# Nanobody mutations against an M15 family peptidase

The target is an M15 family peptidase from Bacteroidota.

Target sequence, possibly a single domain: MASRSINDLHPLLAYAYGKAEMEWKLTNPKRPVPYLTATFRSMAEQTALYNQPTDKRDNDGDGKVDEADERVTNAKAGQSPHNFNPSYAFDVAFLDSKGNSVWSDLTLFNDFAKLVLKTSGITWGGNFLTLKDRPHFELTGWAGMPKK

Starting nanobody, with residues numbered sequentially along each chain: QVQLVESGGGLVQAGGSLRLACIASGRTDSIFLMAWFRQAPGKEREFVAAIEWDLGITYYGESVKGRFTISRDNAKNTVYLQMNRLKPEDTAVYFCAASRYPSIMPDRRRYYKFWGQGTQVTVSS

Here is the predicted structure of the unmutated complex.
């Protein structure tokens, strides 16, 4: 079962998220608030997501957050920064005052990323060169770190 | 696994309301997200709304935001879709879906492993 707990994050990511969340609340008190949608994901969960059937009909270029065109995920177990414990990645979305997720407003993701990236050593998925993933943040260079 | 059964569909005049229900059975303790999709004849299946099972966080497609309300009753393993101010373009077969995994893109059919058989909603002018 995928985690959403800040306690499952690598300490640098936990620090960056917590600092950015507080700064967001102070400087954007009327906007939807960030929340973690994913931290740690097990190898079994990653394998299940990788093996789910793809539906090419969902790739219509509708202006929503970018995703892999043909798969739920392109990462096999162990190839995602979410598969480490503590996790080398987190994903976010935004929650309005009515309890609705605001998951498609690119402005929210771009503005929150500016706050997270004040902490060095973090790579934002919105800066990926090909398949942008604006909810996603990860340790820079995580693929070269020791596997656990 | 998880079985999903929809009910509450029918014929309604434009401007009217309907309430759909989806009852989940089987290994329901593994459900993370439940959703409604709809499919009009000759069209692609379209995301309507989703709700997180535990936290109750809700998601809405743009075409239904403000008119439809998704809710859940975890004690009854049931998700509801309250549809208000119905329009003829809301006419479709409505499908309940469930996923064991969190998703930040709840509108992608491929995240949902389990599907109901659908219930017809017809909105007349």
């Amino acid at each position: 079962m995928a985690s959403r707990s800040i306690n499952d994050l690598h300490p640098l990511l936990a620090y960056a998220y917590g600092k950015a969340e507080m700064e967001w609340k102070l400087t954007n008190p009327k906007r939807p608030v960030p929340y973690l949608t994913a931290t740690f994901r097990s190898m079994a969960e990653q394998t299940a997501l990788y093996n789910q059937p793809t539906d090419k009909r969902d790739n219509d270029g509708d202006g929503k957050v970018d995703e892999a065109d043909e798969r739920v995920t392109n990462a096999k177990a162990g190839q995602s920064p979410h598969n480490f414990n503590p996790s080398y990645a987190f994903d976010v979305a935004f929650l309005d005052s009515k309890g609705n997720s605001v998951w498609s407003d690119l402005t929210l993701f771009n503005d929150f990323a500016k706050l997270v990236l004040k902490t060095s050593g973090i790579t934002w998925g919105g800066n990926f060169l090909t398949l942008k993933d604006r909810p996603h943040f990860e340790l820079t260079g995580w693929a070269g770190m020791p596997k656990k | 696994q998880v079985q999903l059964v929809e009910s509450g569909g029918g014929l309604v005049q434009a401007g009217g309301s309907l309430r759909l229900a989806c009852i989940a059975s089987g290994r329901t303790d593994s459900i993370f997200l439940m959703a409604w999709f709809r499919q009009a004849p000759g069209k692609e299946r379209e995301f309507v709304a989703a709700i997180e099972w535990d936290l109750g966080i809700t998601y809405y497609g743009e075409s239904v935001k403000g008119r439809f309300t998704i809710s859940r009753d975890n004690a009854k393993n049931t998700v509801y879709l309250q549809m208000n101010r119905l329009k003829p373009e809301d006419t479709a077969v409505y499908f309940c879906a469930a996923s064991r995994y969190p998703s930040i893109m709840p509108d992608r059919r491929r995240y949902y492993k389990f599907w109901g058989q659908g219930t017809q909603v017809t909105v007349s002018s």

None of these binders has been made or assayed, so all structures and binding effects are predictions.

## CDR3 position 101 and the CDR2 loop

Binder Y101 in CDR3 rests against target E45 and L49. What does Y101N do?

Prediction: The variant ranks worse than the start. Asparagine keeps only the L49 contact, perhaps because it is too short to reach E45.

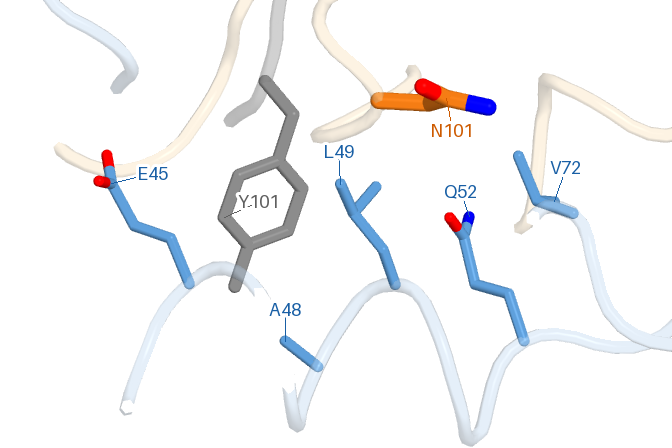
Y101N near target E45, L49 and V72, with the old side chain gray, the new one orange and target residues blue. The close-ups each come from a single predicted structure, whose polar contacts are dashed; the discussion ignores those that don't recur across predictions.

In CDR2, L55 grazes target R4, G56 grazes target G99, and I57 packs against target Y35, L95 and S101. How does L55I+G56S+I57E fare?

Prediction: It is far less likely to bind, by the model, which finds no reliable pose. A charge beside hydrophobic target L95 may be costly, though any of the mutations could be responsible.

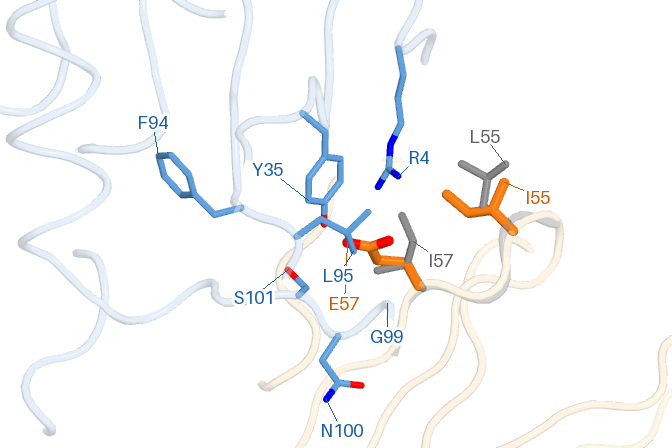
I57E and L55I laid onto the earlier design's pose, near target R4, Y35 and L95.

Next to I57, binder Y59 hydrogen-bonds to target Y35 and lies against target S101 and W103, while D107 in CDR3 also meets W103. What follows from I57L+Y59L+D107Y?

Prediction: A large predicted loss, with no dependable placement. Leucine cannot make the hydrogen bond of Y59, but that effect is not separated from the others.

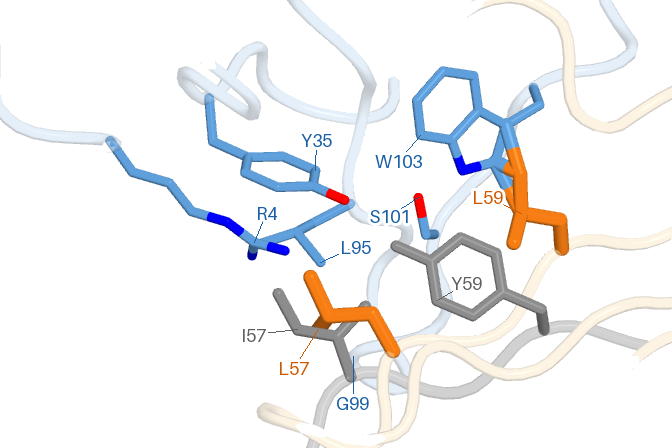
I57L and Y59L with target Y35, L95, S101 and W103.

Binder L55 only brushes target R4. What happens with L55Y?

Prediction: The variant ranks far better and becomes the running best. Tyrosine packs against R4, although binder T58 loses its backbone hydrogen bond to target G99. An aromatic face suits arginine's flat, charged end, which probably explains the gain.

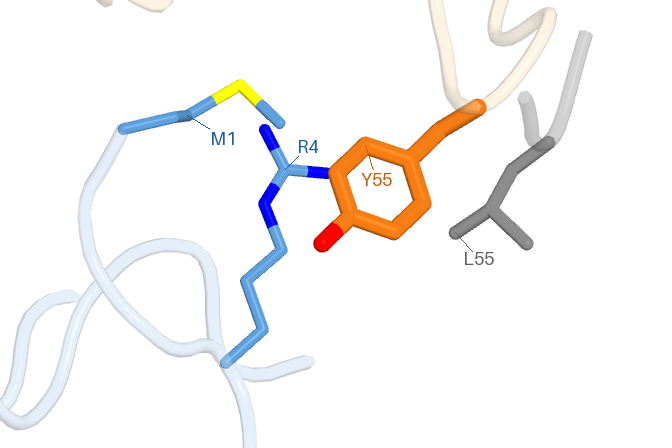
L55Y beside target M1 and R4.

## Contacts around target V72, N100 and W103

With Y55 in place, binder Y101 touches target L49 and V72 and hydrogen-bonds to the V72 backbone. How does Y101F compare?

Prediction: It ranks worse. Phenylalanine settles against target A48, L49 and Q52, while binder I57 picks up target S101 and binder Y111 forms a backbone hydrogen bond to Q52. These additions apparently fail to make up for leaving V72.

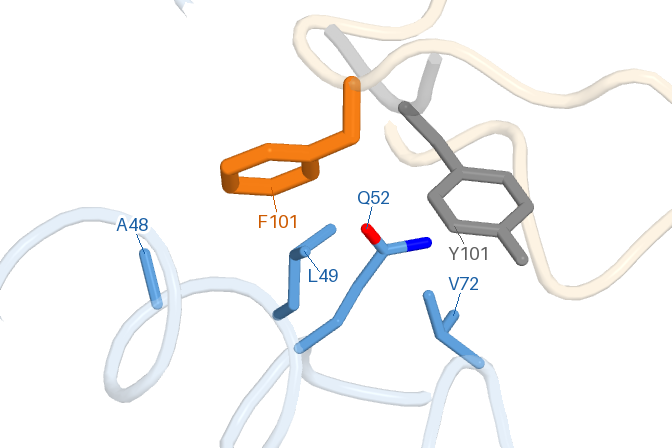
Y101F among target A48, L49, Q52 and V72.

Binder T58 hydrogen-bonds to target N100 and pairs backbone to backbone with target S101. What is the effect of T58S?

Prediction: The ranking hardly moves, and T58 stays. The N100 bond disappears, as does the bond from binder Y101 to target V72. Serine preserves the backbone pairing, which may be what matters here.

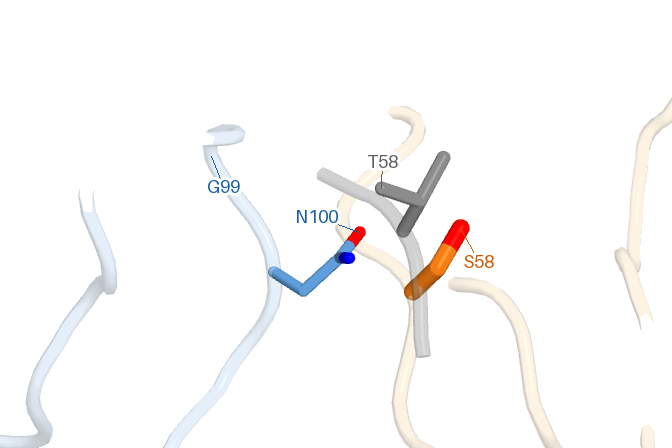
T58S next to target G99 and N100.

Binder Y111 in CDR3 leans on target V72. Where does Y111H rank?

Prediction: Below the running best, a predicted loss. Histidine leaves V72 and merely skims target Q52. Binder Y101 gains target A48 and Q52 but loses its V72 hydrogen bond, and binder I104 parts from target T37. The smaller, more polar ring probably covers valine less well.

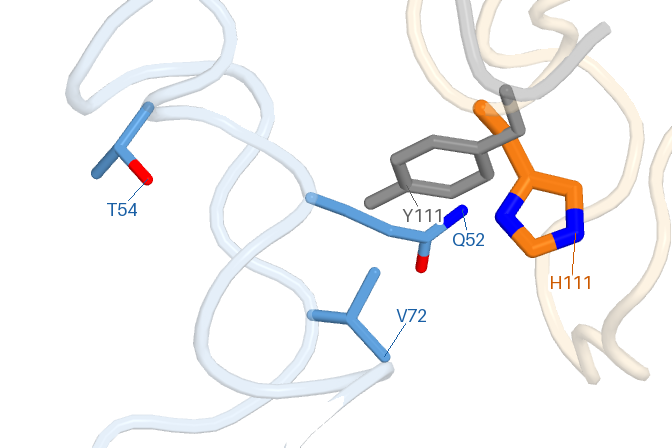
Y111H with target Q52, T54 and V72.

Binder R110 has no lasting target contact in the running best. What does R110L do?

Prediction: The variant is less likely to bind, by the model. Leucine makes no lasting contact either, so the contacts leave this result unexplained.

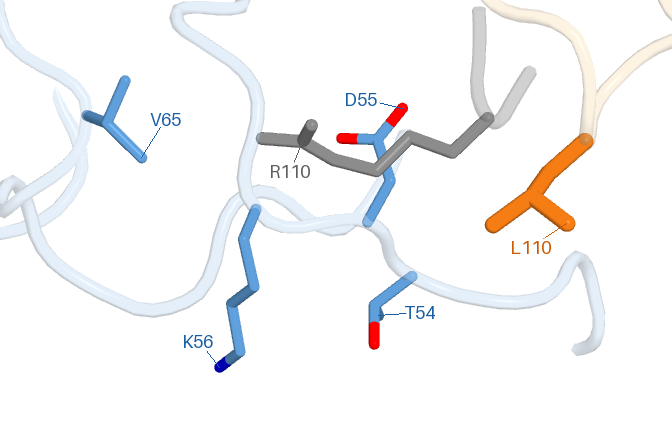
R110L with target T54, D55, K56 and V65.

Binder Y59 lies against target S101 and W103. How does Y59S fare?

Prediction: It ranks far worse, and the pose shifts. Serine retains S101 but loses W103. Binder F47 also leaves W103, I57 leaves target L95, and Y101 loses its hydrogen bond to target V72. The tyrosine ring seems to brace the wider interface by packing against the tryptophan.

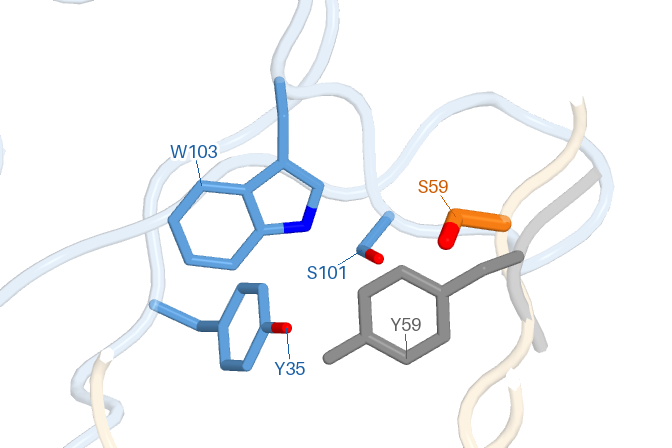
Y59S beside target Y35, S101 and W103.

In the running best, which carries L55Y, binder Y101 still contacts target L49 and V72 and bonds to the V72 backbone. What does Y101N do in this setting?

Prediction: This time it is a predicted gain, and the variant becomes the running best. Asparagine packs on V72, binder R110 reaches target D69, and binder I104 loses target F109. The contacts do not clearly explain the reversal, but the same mutation can evidently rank differently after a change in another loop.

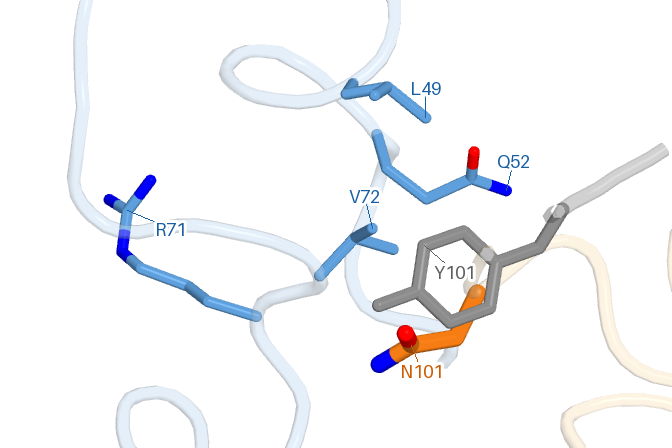
Y101N among target L49, Q52, R71 and V72.

## The target's N-terminus and the binder's three loops

Binder F32 in CDR1 touches target M1, E52 in CDR2 forms a salt bridge with target R4, and N101 meets target V72. What comes of F32G+E52F+N101P?

Prediction: The variant ranks far worse and has no trustworthy pose. It removes a ring, breaks a charge pair and constrains the CDR3 backbone, and any of these could contribute.

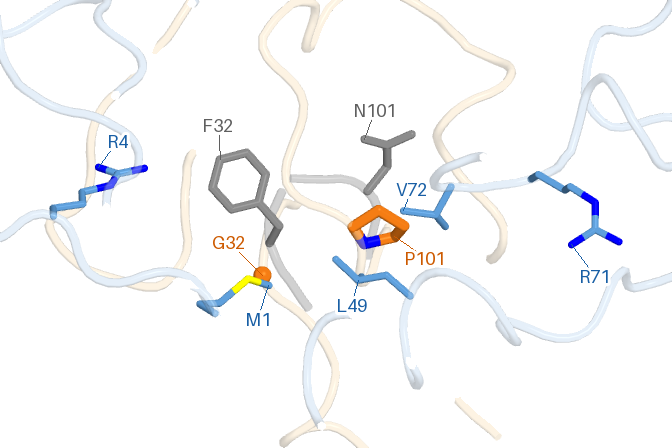
N101P and F32G laid onto the earlier design's pose, near target M1, R4 and V72.

Binder T58 still bonds to target N100 and the target S101 backbone. How does T58S compare now that N101 is present?

Prediction: The two are about level, so the running best stands. Serine again keeps the backbone pairing and gives up N100, suggesting that the N100 bond adds little.

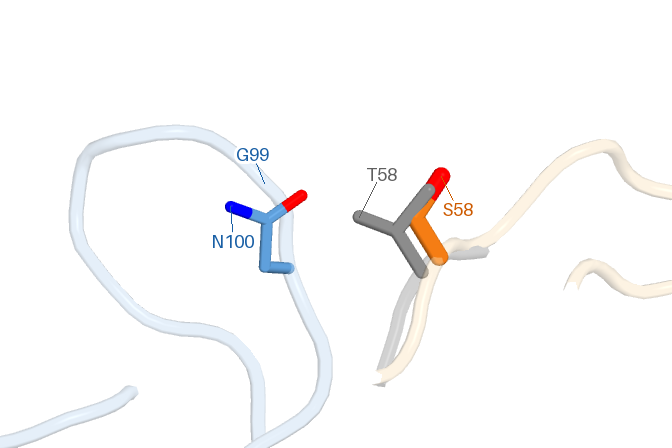
T58S near target G99 and N100.

Binder N101 sits against target V72. What is the effect of N101D?

Prediction: A large predicted loss. Aspartate holds no stable contact, and binder R110 loses target D69. Since the two side chains are similar in shape, charge is the likely cause: the target presents hydrophobic V72 and a loop containing acidic D69 and E70.

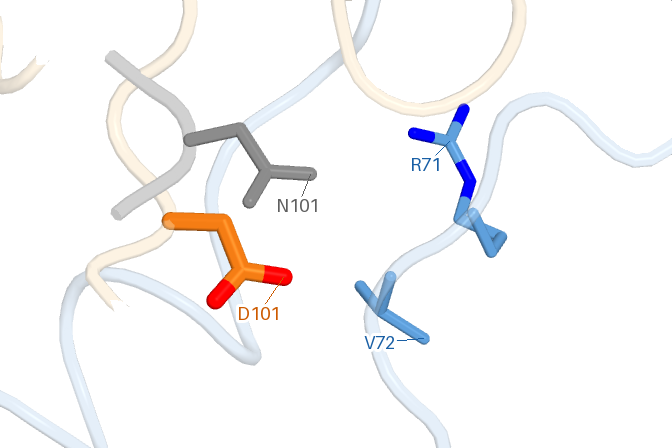
N101D beside target R71 and V72.

Binder S30 in CDR1 makes no regular contact, F32 touches target M1, and I57 packs against target L95. How does S30I+F32V+I57W rank?

Prediction: Far worse, and the model cannot place it with confidence. Tryptophan may be too bulky beside L95, although the CDR1 mutations could also be responsible.

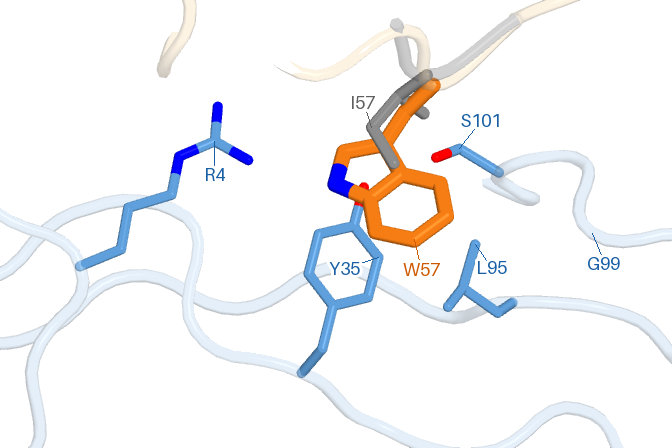
I57W with target Y35, L95 and S101.

## Target residues 100 to 109 and the acidic loop

Binder T58 bonds to target N100 and S101. In CDR3, M105 touches target W103, and R110 lies against target D60 and D69. What does T58S+M105F+R110Y do?

Prediction: It is more likely to bind, by the model, and all three mutations enter the running best. S58 keeps the backbone pairing, F105 packs against target F109 and P135, Y110 rests on D69, and binder I104 regains F109. Fuller hydrophobic packing is a plausible reason. T58S alone was neutral, but the shares of M105F and R110Y cannot be separated.

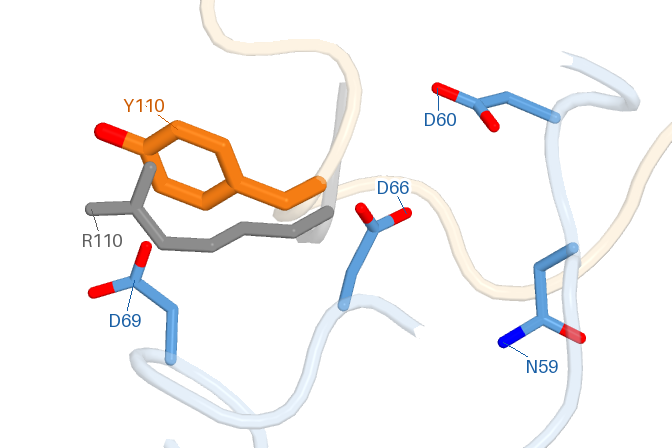
R110Y with target N59, D60, D66 and D69.

Binder P106 in CDR3 packs against target W103. What happens with P106Y?

Prediction: The variant is far less likely to bind, by the model, and no convincing pose emerges. Proline fits well against tryptophan rings and restricts the backbone, so tyrosine may both crowd the site and loosen the loop.

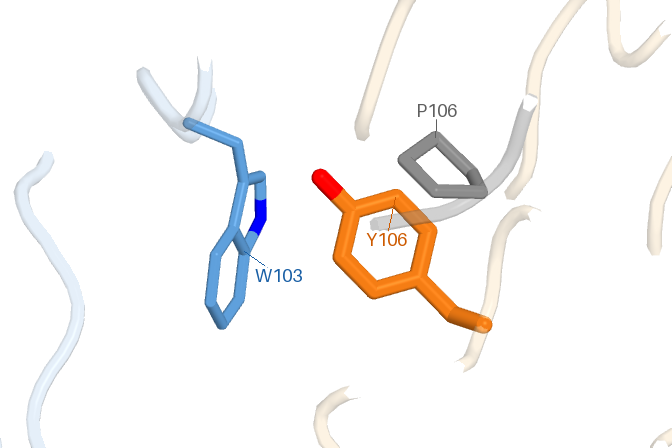
P106Y beside target W103.

Binder S58 pairs with the backbone of target S101. How does S58N fare?

Prediction: There is no appreciable change, and S58 is retained. Asparagine makes the same backbone bond, which fits the similar rankings of all the side chains tried here.

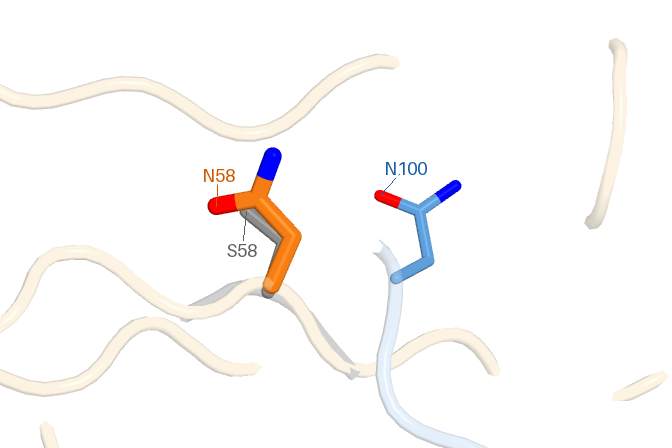
S58N next to target N100.

Binder F32 grazes target R4, I57 packs against target L95 and S101, and P106 rests on target W103. What follows from F32L+I57R+P106T?

Prediction: A large predicted loss, without a reliable pose. Placing a charge beside L95 and removing the proline are both plausible causes, but neither is isolated here.

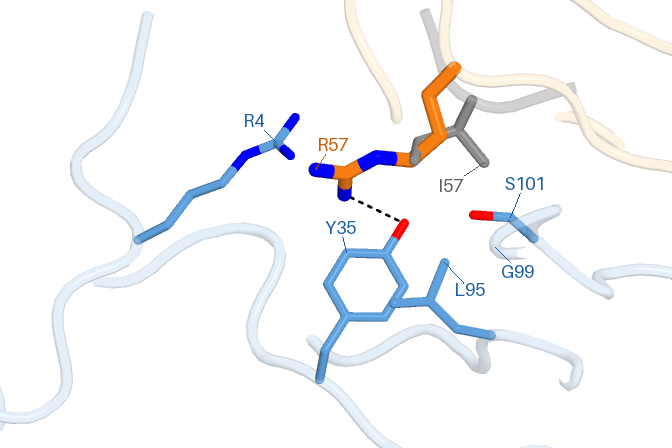
I57R with target Y35, L95 and S101.

## The whole interface

The best design overall carries L55Y+T58S+Y101N+M105F+R110Y. It ranks far better than the start, and its interface is predicted with confidence.

Final sequence: QVQLVESGGGLVQAGGSLRLACIASGRTDSIFLMAWFRQAPGKEREFVAAIEWDYGISYYGESVKGRFTISRDNAKNTVYLQMNRLKPEDTAVYFCAASRNPSIFPDRRYYYKFWGQGTQVTVSS

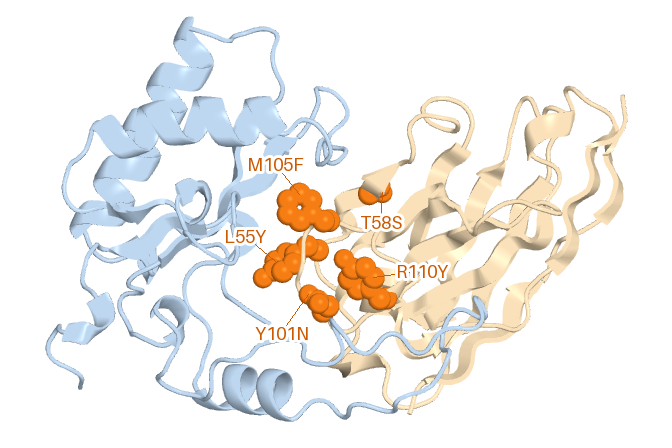
The final complex, with the target pale blue, the binder pale orange and side chains that differ from the start as orange spheres.

At target R4, the predictions favor an aromatic side chain at binder position 55. Y55 gives the clearest single gain and, in the final design, also hydrogen-bonds to the target A2 backbone. Binder E52 supplies a salt bridge to R4, though it is never changed alone.

Target W103 is surrounded by binder F47, Y59, P106 and D107, and the model favors keeping the tyrosine at 59 and the proline at 106. Nearby, I57 covers target L95. Every variant that replaces it ranks far worse, always with other mutations present. Position 58 pairs through its backbone with target S101 and accepts threonine, serine or asparagine.

In CDR3, hydrophobic I104 and F105 cover target F109 and P135. Near target V72, the model prefers tyrosine to histidine at 111 and, once Y55 is present, neutral asparagine at 101. Along the target's acidic loop, binder R109 forms salt bridges with D60 and D62, Y110 rests on D69, and framework W115 meets N59 and D60.

The predictions argue against aspartate or phenylalanine at binder position 101, leucine at 110, serine at 59 and tyrosine at 106. They also favor judging each mutation in the design that will carry it, as the opposite outcomes of Y101N show.